# Fitting a nanobody to a bacterial toxin

How can a binder cover greasy side chains while satisfying the charges and backbone groups beside them? That is the problem posed by this site on a bacterial toxin. Structures and binding effects here are predicted from modelled interfaces, not measured.

Target sequence: MNIVFDELKNRKLKKERNVTFEMVIEKMAKGEILLDFEHPNKEKYPNQRIMVIELNGYPCCVPYIQTNDEIVLKTIFPDRRFKKLLKKGDKP

Starting nanobody: QVQLQESGGGLVQPGGSLRLSCAASGTTFGSNVMGWYRQAPGKERELVASIFGRNFTVYAESVEGRFTISRDNVKNTLYLQMNSLKPEDTAMYYCRDKGSGSWGQGTQVTVSS

The predicted pose of the binder on its target:
Amino acid sequence: MNIVFDELKNRKLKKERNVTFEMVIEKMAKGEILLDFEHPNKEKYPNQRIMVIELNGYPCCVPYIQTNDEIVLKTIFPDRRFKKLLKKGDKP
Amino acid sequence: QVQLQESGGGLVQPGGSLRLSCAASGTTFGSNVMGWYRQAPGKERELVASIFGRNFTVYAESVEGRFTISRDNVKNTLYLQMNSLKPEDTAMYYCRDKGSGSWGQGTQVTVSS
Repeated sequence: MNIVFDELKNRKLKKERNVTFEMVIEKMAKGEILLDFEHPNKEKYPNQRIMVIELNGYPCCVPYIQTNDEIVLKTIFPDRRFKKLLKKGDKP
Repeated sequence: QVQLQESGGGLVQPGGSLRLSCAASGTTFGSNVMGWYRQAPGKERELVASIFGRNFTVYAESVEGRFTISRDNVKNTLYLQMNSLKPEDTAMYYCRDKGSGSWGQGTQVTVSS
């Protein structure tokens, strides 16, 4: 499975939001994904999914497209609606 | 509310194989983050394998190459195929659905001669 992203977008995310797609990839490799669901706007974003990942102590949404052989990360944005999923929900 | 039921555990000799199953009921299953976790006596529960997205899989380093996570969205069942089992794989194995936060009750795997 190959994971790709736009380098210019990545640099902008680093500068403006202090997050990078490399941080997302590290979370994916460790299985540290909070949620994964279809993009709610299927009309505008058909075939997109959203991962929710904790980055810098805050929940972030990561829209992506998955084909048979490739995952394309699109962007990263913080989303306060997922704050309740942080850390405390991982233990029985 | 999602309910999870594990099965397939047991006593097996080193080098043997087991296939764990986790049947889900109560809601739609298959597009959320699912995983197998294990807890040996005196240790913290640890991630063994996770599956998310279409078929993106992650494995703990200690089991990579020996265990395979998979799921059947028609049957609403998560699987863990465990090959080349070692005594250090002995633990209670739990299924988890991260979308609902649900855990199964666990199934014991004991690897001993």

Numbering is sequential along each chain, without an antibody scheme. Mutations are always in the binder, and each variant is made from and compared with the baseline, the best design so far.

## The CDR loops and the target's strands

Would S to W at position 31 with G to K at position 53 likely compromise the binder's hold?

Result: Yes, severely, in the prediction. Binder S31 (CDR1) and G53 (CDR2) both graze target D36 and R49, and the variant finds no reliable placement. Added bulk or charge may be responsible.

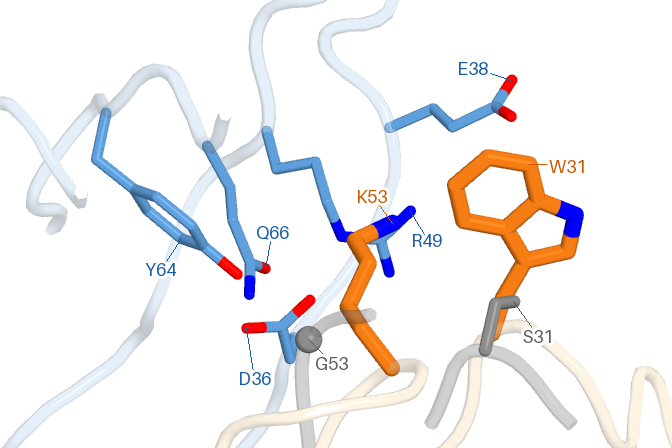
S31W and G53K overlaid on the earlier pose near target D36, R49 and Y64, with old side chains gray, new ones orange and target residues blue. These views use one predicted model apiece and draw its polar contacts as dashes; the text counts only contacts that most of the models share.

Where does S to L at position 31 with F to L at position 56 stand against the baseline?

Result: About level in predicted binding, so the baseline stays. Binder L31 reaches target E38. In CDR2, L56 keeps the phenylalanine's contact with target I71 but exchanges M1, I3 and M28 for Q66, to which binder N55 now hydrogen-bonds. Gains may offset losses.

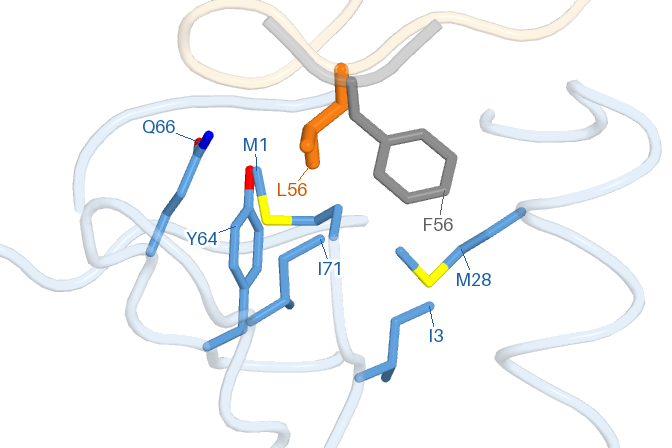
F56L near target M1, I3, M28 and I71.

Is K to W at position 98 with G to V at position 99 a help, a hindrance or neither?

Result: A large predicted hindrance. In CDR3, K98 bonds to the target's I33 backbone and forms a salt bridge with its D90, while G99 brushes target L35. The variant docks uncertainly, perhaps from crowding in this loop.

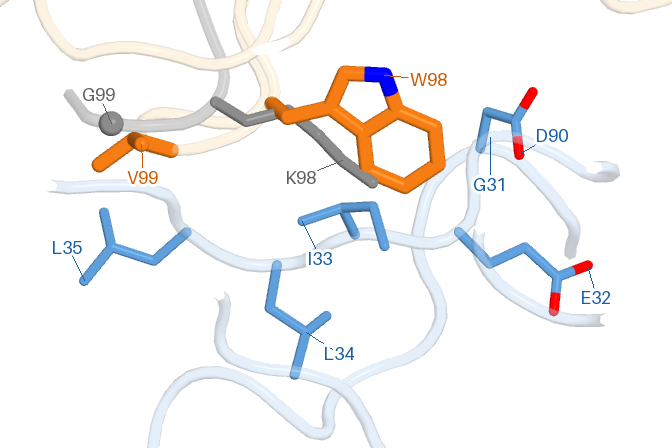
K98W and G99V near target I33, L35 and D90.

Is F to V at position 52 with V to N at position 58 neutral for binding?

Result: No, it is modelled as very detrimental. In CDR2, F52 covers target M28 and I33, and V58 rests on target A29, K30 and G31. No convincing complex forms, possibly because both mutations remove nonpolar surface.

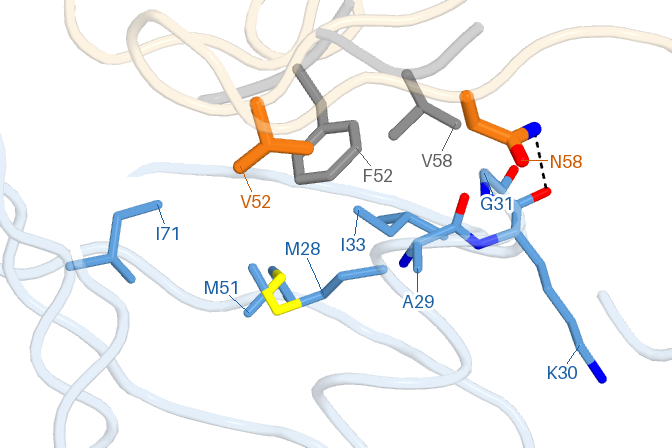
F52V and V58N near target M28, K30 and I33.

Would F to L at position 52 with K to Y at position 98 likely loosen the hold?

Result: Unlikely; the predicted hold tightens, and this becomes the baseline. The binder shifts, with L52 meeting target I71 instead of M28 and I33. Binder Y98 gives up the lysine's salt bridge, lies against target I33 and L35, and hydrogen-bonds backbone to backbone with D36. Binder N32 also gains hydrogen bonds to target Y64 and Q66. A ring plausibly suits this greasy strand, though neither mutation is tested alone.

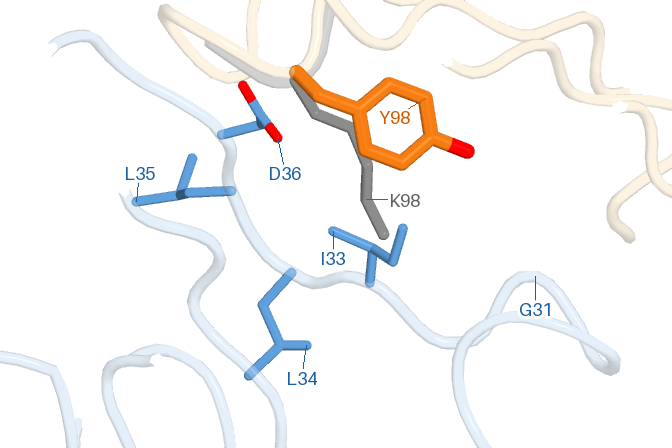
K98Y near target I33, L35 and D36, with the old binder overlaid on the new pose.

Where does G to M at position 53 with R to M at position 54 stand?

Result: Ahead in predicted binding, and both mutations carry forward. Binder G53 only skims target Q66, whereas M53 reaches I33, M51, Y64 and I71. Binder M54 trades the arginine's hydrogen bond to target N68 for packing on M1, Q66, D69, E70 and I71. Flexible nonpolar chains seem to fill this surface well enough to outweigh the loss of binder N32's bonds.

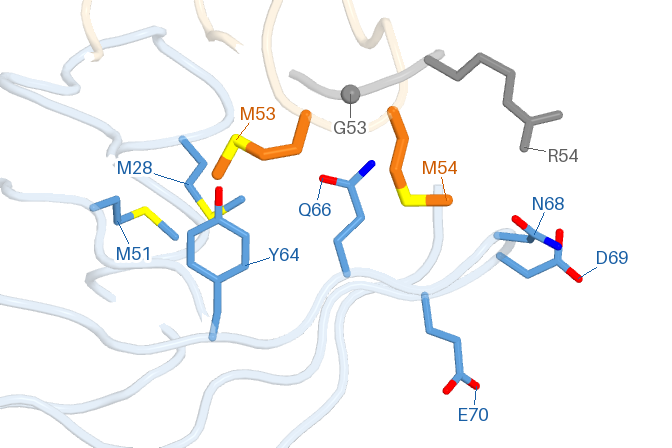
G53M and R54M near target M51, Y64, Q66 and N68.

## CDR3 and its neighbouring loops

What is the verdict on S to Y at position 31 with Y to D at position 98?

Result: A major hindrance to predicted binding, with no dependable pose. Aspartate removes the ring covering target I33 and L35 and could repel target D36. Tyrosine may also crowd the light contact made by binder S31.

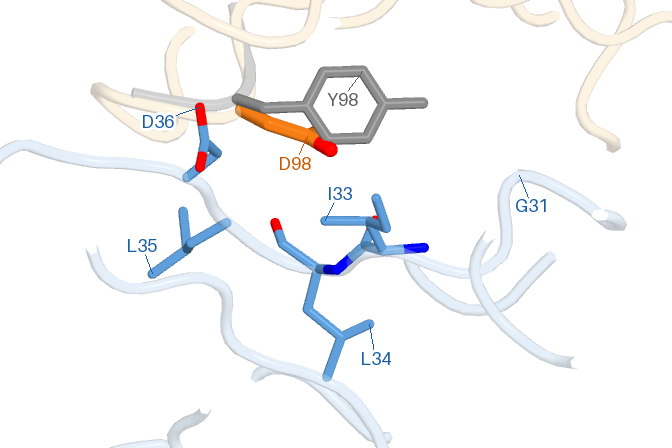
Y98D overlaid on the earlier pose near target I33, L35 and D36.

Is M to K at position 54 with Y to R at position 98 neutral?

Result: No, it is computed to be highly detrimental, and the placement becomes uncertain. Binder M54 lies beside acidic target D69 and E70, and Y98 beside D36, but positive charges apparently cannot replace their packing.

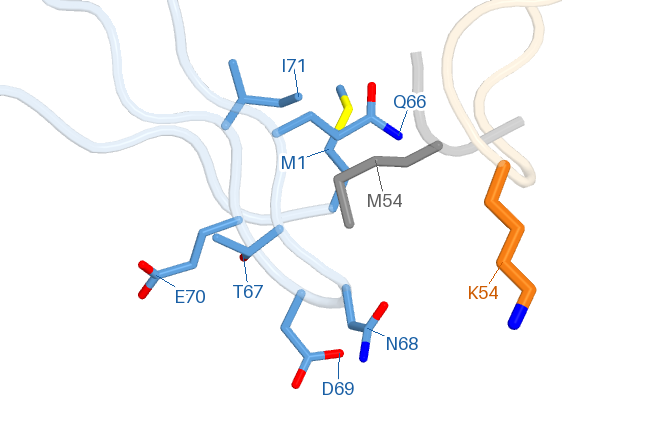
M54K overlaid on the earlier pose near target D69, E70 and I71.

Would M to A at position 54 with G to S at position 101 likely compromise the hold?

Result: Yes, greatly, by prediction, leaving no credible pose. Alanine is probably too short to span target M1 and I71 as methionine does. Serine may also constrain CDR3, where G101 grazes target L35.

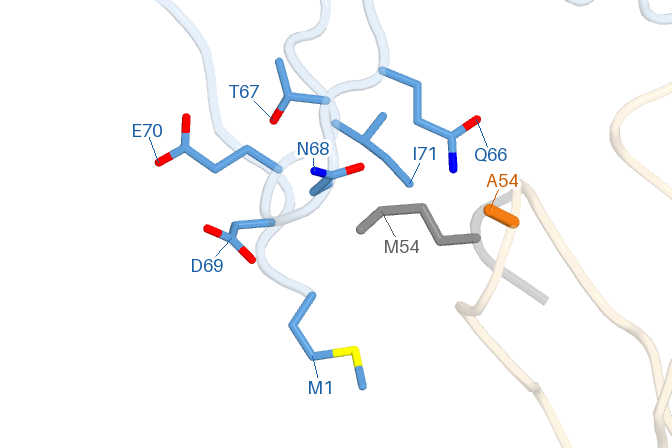
M54A near target M1, Q66 and I71.

Where does R to A at position 96 with G to R at position 99 stand?

Result: Far behind in predicted binding, without a settled pose. Alanine cannot supply binder R96's hydrogen bond to the target's L34 backbone, and arginine may not fit where G99 skims target L35, D36 and F37.

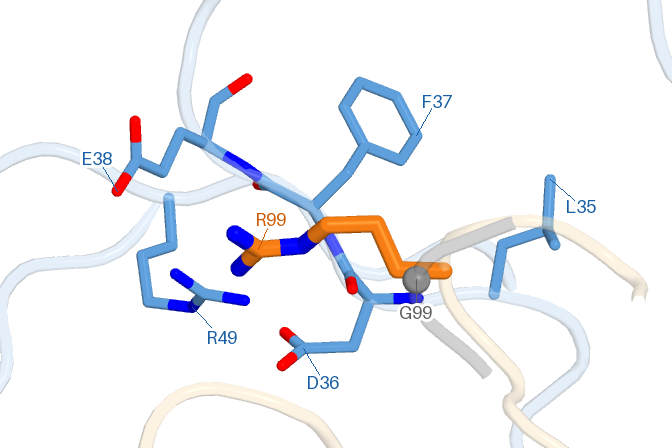
G99R overlaid on the earlier pose near target L35, D36 and F37.

Does S to G at position 31 with G to D at position 101 help, hinder or do neither?

Result: It hinders predicted binding badly. Binder D101 packs on target L35 and gains a salt bridge with K91, but position 31 loses its light touch on the target, and binder M54 leaves target E70. These contacts do not explain so large a drop.

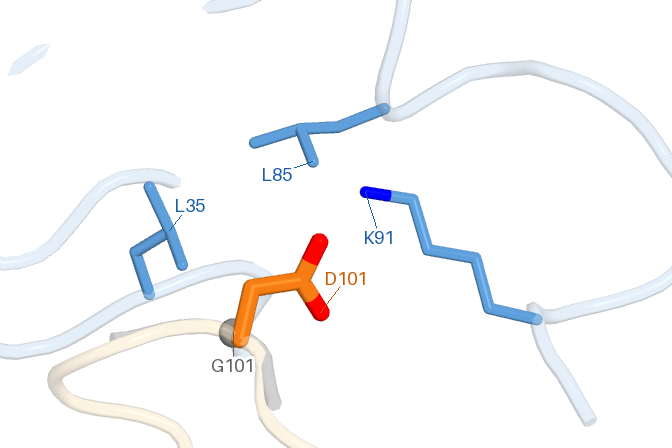
G101D near target L35 and K91.

## CDR2 and the target's helix and sheet

Is M to L at position 53 with Y to R at position 98 neutral?

Result: No, the predicted harm is large, and no clear pose emerges. Branched leucine may fit worse than methionine among target I33, M51, Y64 and I71, or the loss of binder Y98's ring may be enough.

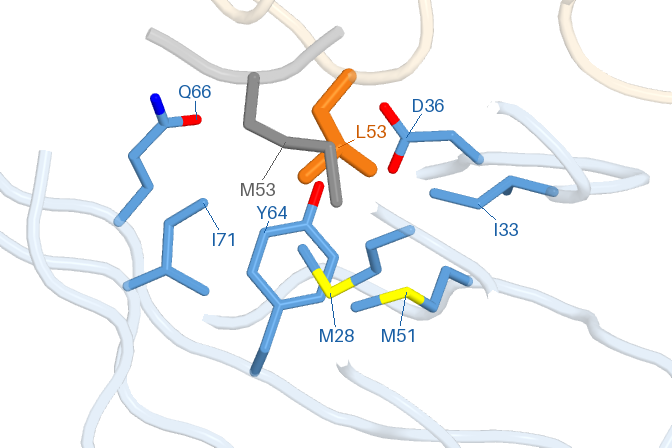
M53L near target I33, M51, Y64 and I71.

Would V to F at position 58 likely weaken the hold?

Result: Yes, the modelled hold weakens sharply. Valine sits on target K30 and G31 at the helix end, whereas phenylalanine meets A29. Binder M53 gains target R49, but both M53 and M54 lose target I71. The larger ring seems to displace CDR2.

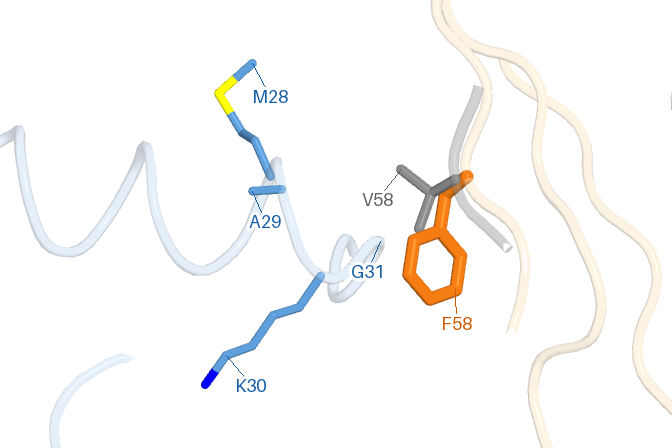
V58F near target A29, K30 and G31.

Where does L to S at position 52 with Y to V at position 98 stand?

Result: Far behind on predicted binding, with no trustworthy placement. Binder L52 and Y98 both cover target I33, so shrinking them together probably leaves it exposed.

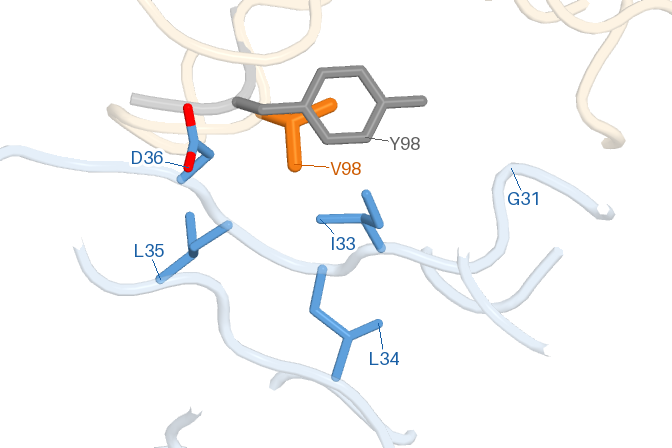
Y98V overlaid on the earlier pose near target I33, L35 and D36.

What is the verdict on L to Y at position 52 with Y to R at position 98?

Result: A severe predicted hindrance, and the binder docks uncertainly. Both positions pack on target I33 in the baseline, and this pair alone cannot show whether the added ring or the removed one matters.

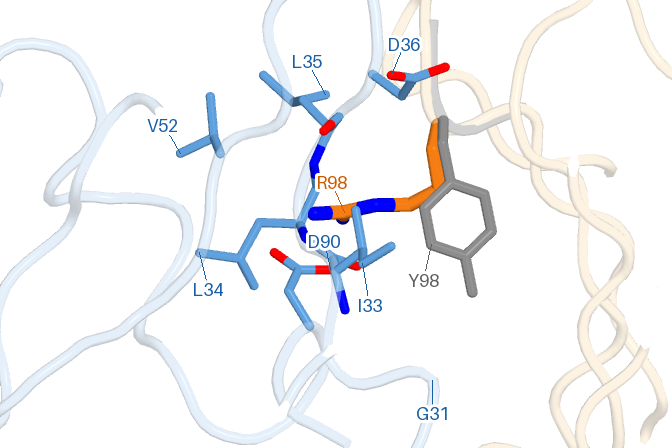
Y98R overlaid on the earlier pose near target I33, L35 and D36.

Is S to D at position 31 with S to R at position 50 neutral?

Result: No, it is predicted to be strongly detrimental, with no reliable complex. Aspartate could repel target D36, which binder S31 grazes. Arginine may lack room where S50, in CDR2, brushes target G31.

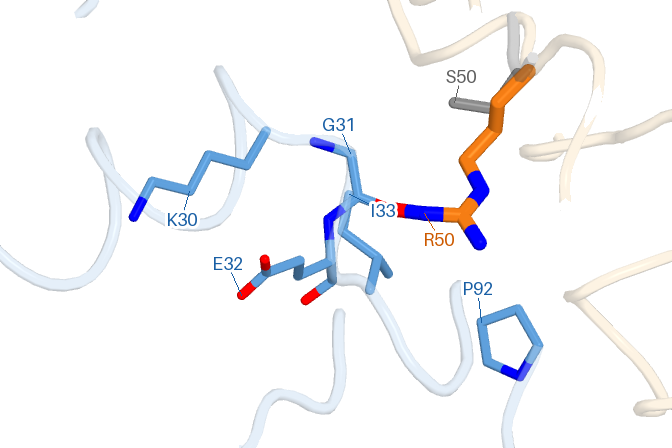
S50R near target K30, G31 and E32.

Would L to Y at position 52, by itself, likely compromise the hold?

Result: Unlikely; the predicted hold tightens, and the mutation is kept. Binder Y52 covers target M28 and I71, where leucine meets I33. The pose shifts, costing binder M53 and M54 some contacts, but framework Y37 now hydrogen-bonds to the target's G31 backbone and framework L47 packs on target K30. The ring probably fits this nonpolar patch in the new orientation. This also implicates arginine 98 in the earlier pairing's poor showing.

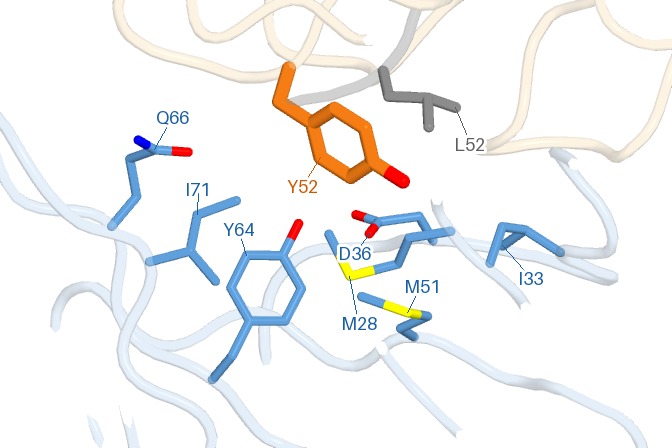
L52Y near target M28, I33 and I71.

## What the target wants

That variant is the overall best, with a confidently modelled interface and far better predicted binding than the start. It carries Y52, M53, M54 and Y98.

Final nanobody: QVQLQESGGGLVQPGGSLRLSCAASGTTFGSNVMGWYRQAPGKERELVASIYMMNFTVYAESVEGRFTISRDNVKNTLYLQMNSLKPEDTAMYYCRDYGSGSWGQGTQVTVSS

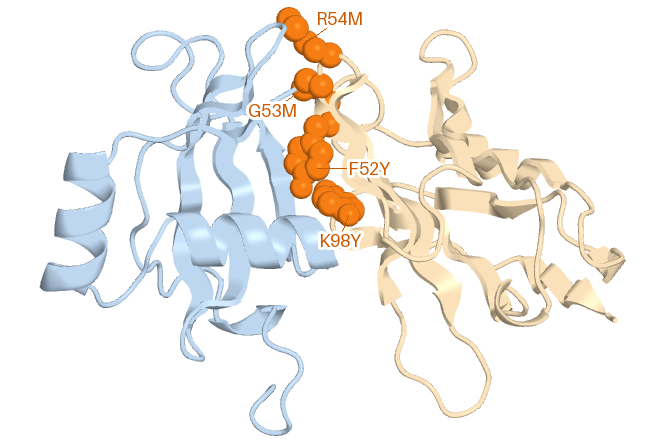
The final complex, with the target pale blue, the binder pale orange and side chains that differ from the start as orange spheres.

The predictions favor nonpolar cover for target M1, I3, M28 and I71, supplied by binder Y52 and F56, though leucine at 56 appears tolerable. They favor flexible methionines at binder positions 53 and 54, against target Q66 and N68. Along the target's I33 to D36 strand, they favor tyrosine at binder position 98 for packing, with backbone hydrogen bonds from that residue and binder R96. Framework Y37 and L47 complete the interface at target K30 and G31.

The predictions argue most directly against phenylalanine replacing the compact binder V58, and arginine replacing Y98. Paired mutations suggest, less firmly, keeping binder positions 50, 99 and 101 small, avoiding aromatic or acidic residues at 31, and not shrinking 52 or 54. New charges are not rewarded merely for having an opposite charge nearby.